# A nanobody against a GIY-YIG nuclease family protein

The target is a GIY-YIG nuclease family protein from Hyphomicrobiales: MFLDHDQFKPAAEMRLGRDKSSIRVTVTDPKVCELCEAVYVWITADGKPVRIGTCGASAGKRLLSYPGYINRSLAGHGGATPKWEALKWLGLLTAHGMLTAVVHQPEPALTAAGLIRPCLDIERRLIRQHRPLLNRSRQ

The starting nanobody, numbered sequentially along its chain, is: QVQLQESGGGLVQPGGSLRLSCAASGDVSSIAIMGWYRQSPGKQRELVATIFSNGLTDHVYSVKGRFTISRENAKNAWYLQMNSLKPEDTGVYYCHALLMTLDESWGQGTQVTVSS

Every structure and binding effect here is computed, and none is measured.

## The CDRs and the target's helical face

We begin with I33H+D58W+L102Y, and predicted binding is sharply reduced. In the starting design, Ile33 of CDR1 lies against target Lys88 and Gly91, Asp58 of CDR2 pairs with target Lys83, and Leu102 of CDR3 meets target Lys48, Val50 and Leu92. Three rings may crowd these sites, but the candidate has no reliable placement, so we cannot single one out.

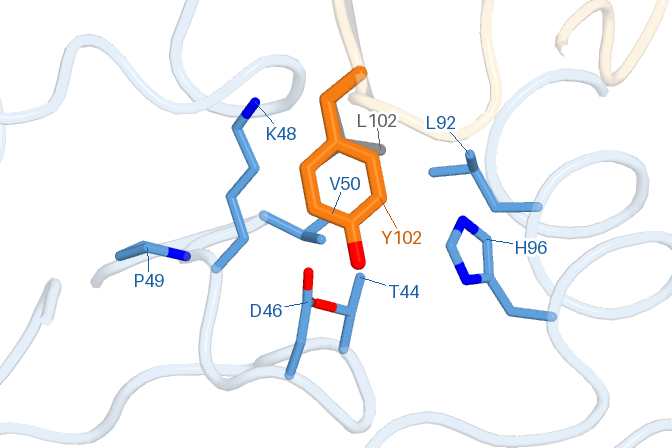
L102Y overlaid on the earlier pose near target Lys48, Val50 and Leu92, with the old side chain gray, the new one orange and target residues blue. These views use one predicted model apiece and draw its polar contacts as dashes; the description keeps to bonds found in a majority of the models.

S53Y, in CDR2, is strongly disfavored by the calculation. Ser53 only grazes target Thr94 and Ala95. With tyrosine the docking becomes uncertain, perhaps because the ring lacks room beside the helix.

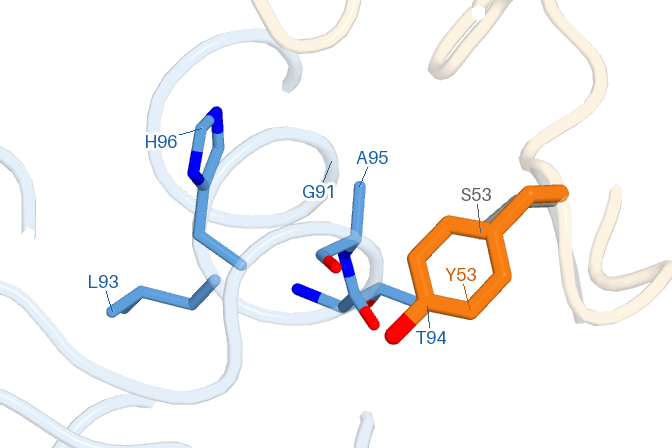
S53Y overlaid on the earlier pose near target Thr94 and Ala95.

With D58I, predicted affinity decreases. Asp58 forms a salt bridge to target Lys83 and also rests on Leu87. Isoleucine cannot keep the charge pair, but without a dependable pose we cannot tell whether that is the cause.

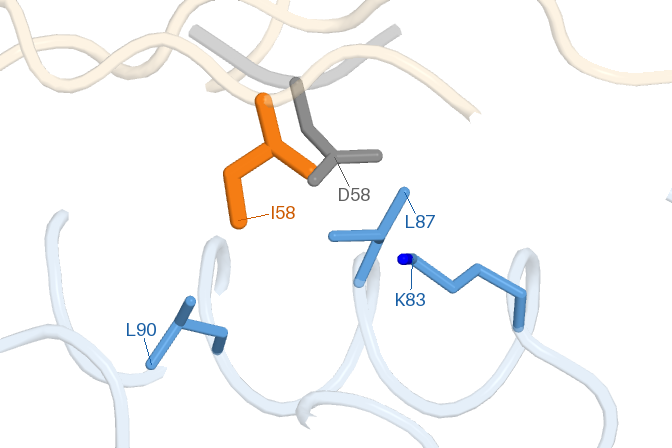
D58I beside target Lys83 and Leu87.

I33V+L98Y underperforms badly in silico. Valine shortens the side chain facing target Lys88 and Gly91. In CDR3, tyrosine puts a polar-tipped ring where Leu98 nestles against target Leu92 and Leu133. Either could spoil the fit, and the new contacts are unresolved.

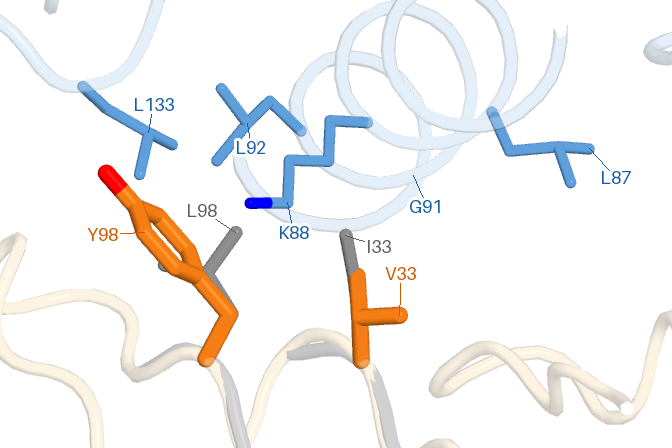
I33V+L98Y overlaid on the earlier pose near target Lys88, Gly91, Leu92 and Leu133.

Next, F52V+E104K is predicted to destabilize the complex severely. Phe52 of CDR2 covers target Leu87, Leu90 and Gly91, while Glu104 of CDR3 pairs with target Lys88 and Arg136. No trustworthy pose emerges, plausibly because valine covers less surface and lysine brings positive charge to a positive site.

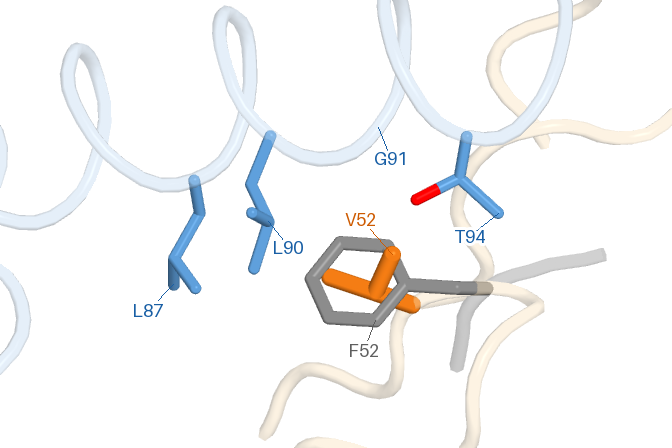
F52V beside target Leu87, Leu90 and Gly91.

For L56F+M100Q, predicted binding is greatly reduced. Leu56 of CDR2 just brushes target Lys20. Met100 of CDR3 leans on target Ala95 and His96, with a backbone hydrogen bond to the latter. Glutamine makes that side chain polar, but the uncertain structure does not separate the two mutations.

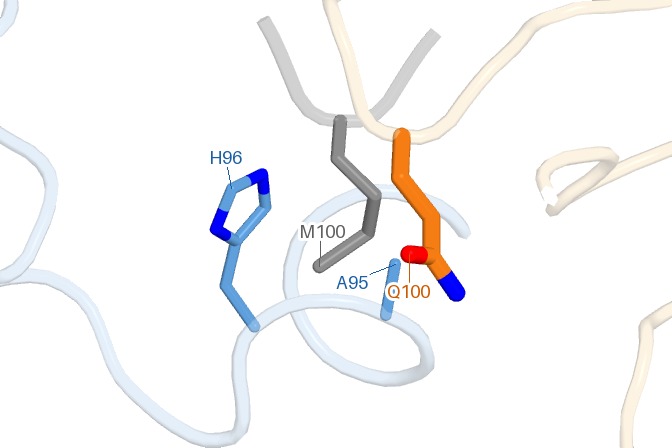
M100Q beside target Ala95 and His96.

## CDR3 and the patch around target Leu92

The calculation heavily disfavors I33D+L98F+L102R. The incumbent, our best design so far, is still the starting one, and it uses aliphatic side chains at all three positions. Charging two and enlarging the third probably mismatches the patch around target Gly91 and Leu92, though no firm pose confirms it.

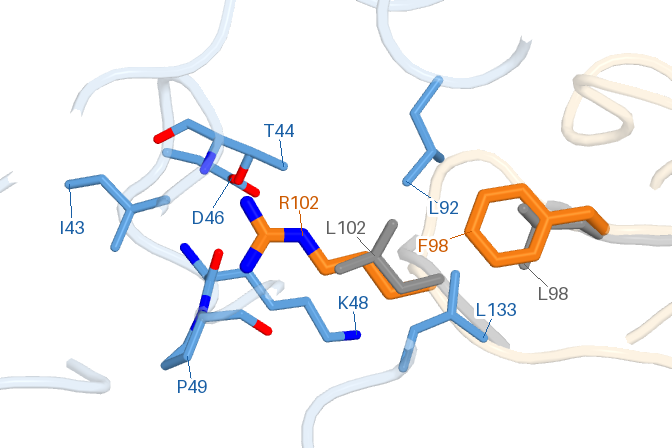
L98F and L102R overlaid on the earlier pose near target Lys48, Leu92 and Leu133.

Predicted affinity also decreases steeply with I33L+L98D. Leucine keeps binder position 33 hydrophobic, whereas aspartate would bring a charge between target Leu92 and Leu133. Burying that charge is a likely cost, although the candidate cannot be placed with confidence.

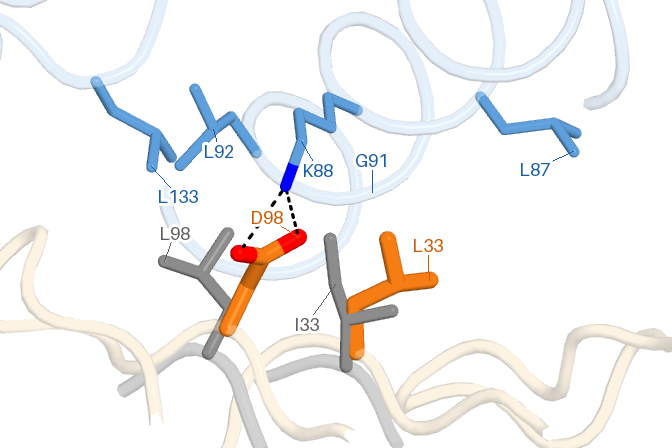
I33L+L98D beside target Lys88, Gly91, Leu92 and Leu133.

N54H+L102F underperforms by a wide margin in silico. Asn54 of CDR2 sits against target Thr94, and Leu102 against target Val50 and Leu92. The new contacts are unclear, but each large replacement so far at binder position 102 belongs to a disfavored candidate, which hints at limited space.

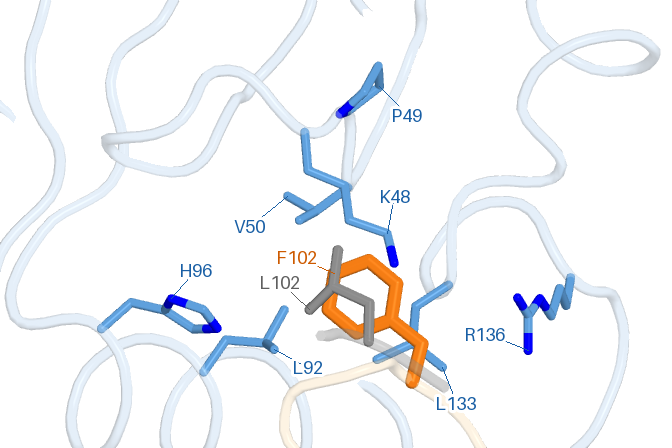
L102F beside target Lys48, Val50 and Leu92.

With D58S+L102V, predicted binding is reduced. Serine gives up the charge pair with target Lys83, and valine has less reach toward target Val50 and Leu92. The model offers no settled arrangement, leaving the cause open.

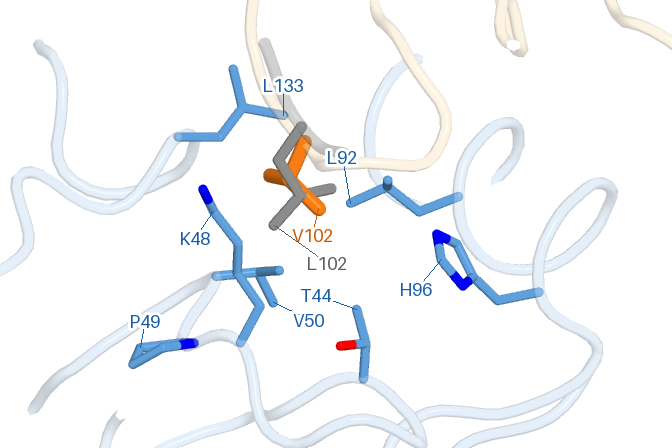
L102V beside target Lys48, Val50 and Leu92.

## CDR2, from target Lys83 to Lys20

D58V is favored by the calculation and becomes the incumbent. Val58 loses the salt bridge to target Lys83 but stays against Leu87, a natural partner for a small hydrophobic group. So the bridge is dispensable in the model. The contacts do not explain why the very similar isoleucine fares worse.

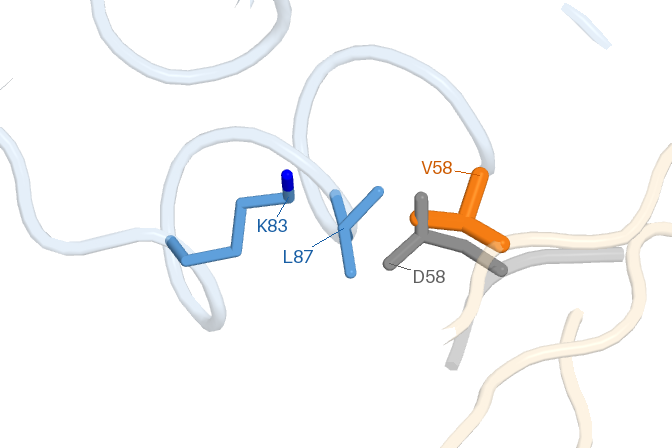
D58V beside target Lys83 and Leu87.

On that background, M34I+L56F increases predicted affinity, and we keep both mutations. Position 34 of CDR1 has no consistent target contact before or after. Leu56 only skims target Lys20 and Leu90, whereas Phe56 lies against Lys20, whose long carbon chain suits a ring. Binder Leu98 also gains contact with target Lys88. The ring may explain the gain, but Ile34 could act indirectly.

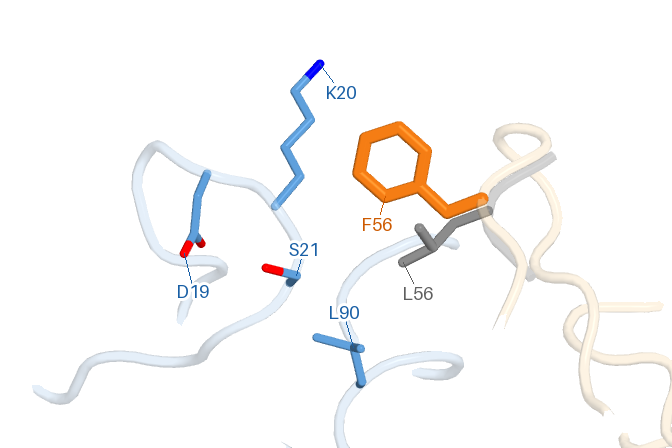
L56F beside target Lys20 and Leu90.

I33L+N54D+M100A outperforms the incumbent in silico and replaces it. Asp54 keeps the contact with target Thr94 and adds a salt bridge to Lys20. Leu33 sits more loosely over target Lys88 and Gly91 than isoleucine does. Ala100 sheds the packing against target Ala95 and His96 but retains the backbone hydrogen bond. Framework Tyr37 also gains contact with target Trp84. The new charge pair is an appealing explanation, though it is not tested alone.

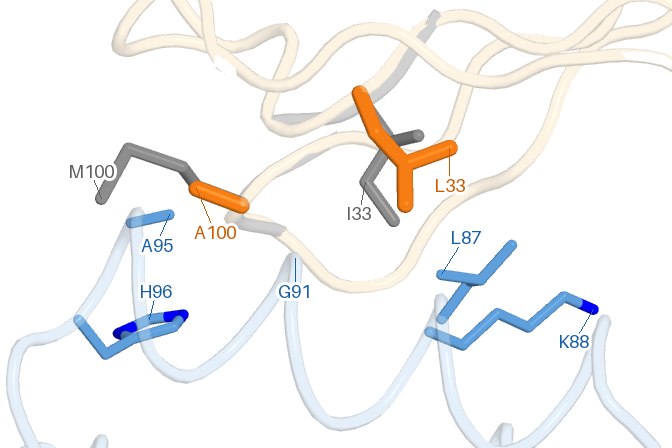
I33L and M100A beside target Lys88, Gly91, Ala95 and His96.

F52V+D54I is predicted to destabilize the complex greatly. Val52 leaves target Leu87, Leu90 and Gly91 for Thr94, and Ile54 keeps Thr94 but loses the bridge to Lys20. Binder Thr50 now reaches target Leu87, and Phe56 reaches target Ser21 and Leu90. These contacts apparently cannot replace the ring and the charge.

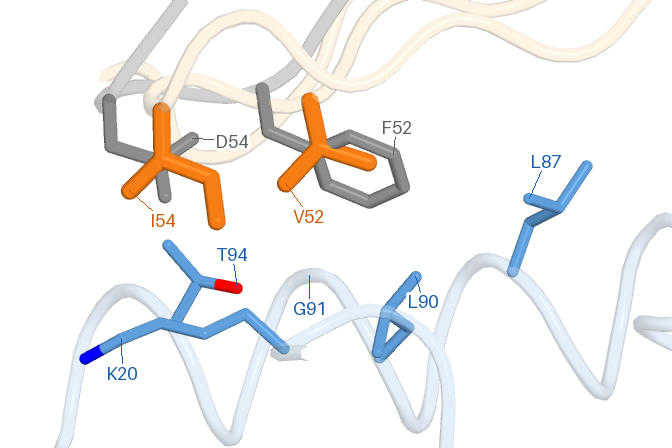
F52V+D54I beside target Lys20, Leu87, Leu90 and Thr94.

## The loops facing target Lys48 and Lys83

Predicted binding is improved by V58D+L102A, which becomes the incumbent. The restored Asp58 pairs with target Lys83 again and still touches Leu87. Ala102 gives up target Val50 and Leu92, keeps Lys48 and gains Leu133, while binder Asp103 forms a new salt bridge to Lys48. The smaller side chain may let CDR3 settle differently. Since valine beats aspartate earlier, we should not assume that the reversion helps by itself.

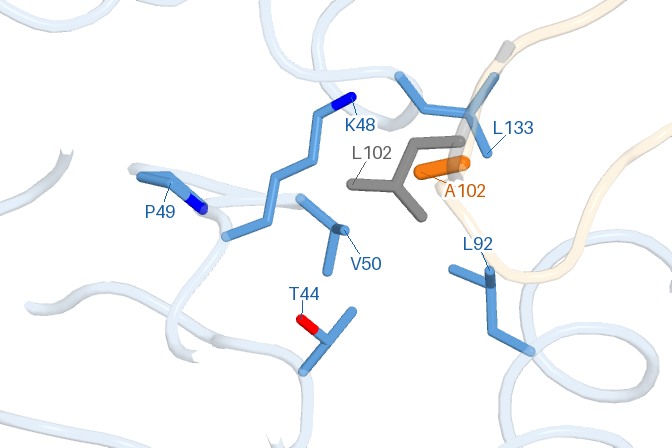
L102A beside target Lys48, Val50, Leu92 and Leu133.

With F52H+S53Y+D58K, predicted affinity decreases sharply. Histidine is more polar than Phe52, which here spans target Lys20, Leu87, Leu90 and Gly91. Tyr53 is already disfavored alone, and binder Lys58 would face the like charge of target Lys83. All could contribute, but the docking is too uncertain to say.

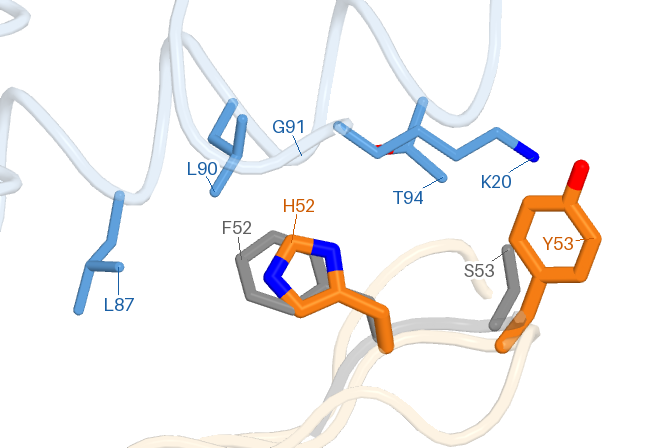
F52H and S53Y beside target Lys20, Leu87, Leu90 and Thr94.

## What this target wants

The best design carries I33L+M34I+N54D+L56F+M100A+L102A, with Asp58 as at the start. It far outperforms the starting nanobody in silico, and its interface is predicted with confidence: QVQLQESGGGLVQPGGSLRLSCAASGDVSSIALIGWYRQSPGKQRELVATIFSDGFTDHVYSVKGRFTISRENAKNAWYLQMNSLKPEDTGVYYCHALLATADESWGQGTQVTVSS

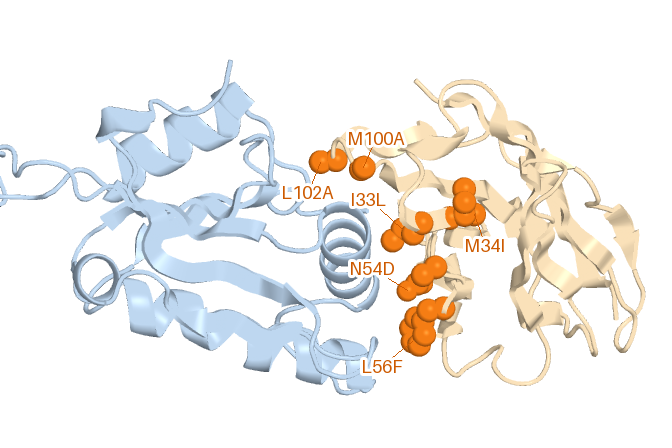
The final complex, with the target pale blue, the binder pale orange and side chains that differ from the start as orange spheres.

The predictions favor hydrophobic cover for the target's helical face. Binder Phe52 spans target Leu87, Leu90 and Gly91, and binder Leu98 meets target Lys88, Leu92 and Leu133. Framework Tyr37 and Leu47, never varied here, rest on target Trp84.

Around this core, the favored design answers positive charges with acids: binder Asp54 with target Lys20, Asp58 with Lys83, Asp103 with Lys48, and Glu104 with Lys88 and Arg136. Binder Phe56 adds a ring against target Lys20, and position 58 also accepts valine.

In CDR3, alanine suffices at positions 100 and 102, while binder Ala100 and Thr101 make backbone hydrogen bonds to target His96 and Lys48, respectively.

The calculations argue most directly against tyrosine at binder position 53 and isoleucine at 58. With less certainty, because these mutations come in combinations, they also disfavor replacing Phe52 or Leu98, adding bulk at 102, and placing lysine at 58 or 104, opposite the target's own positive charges.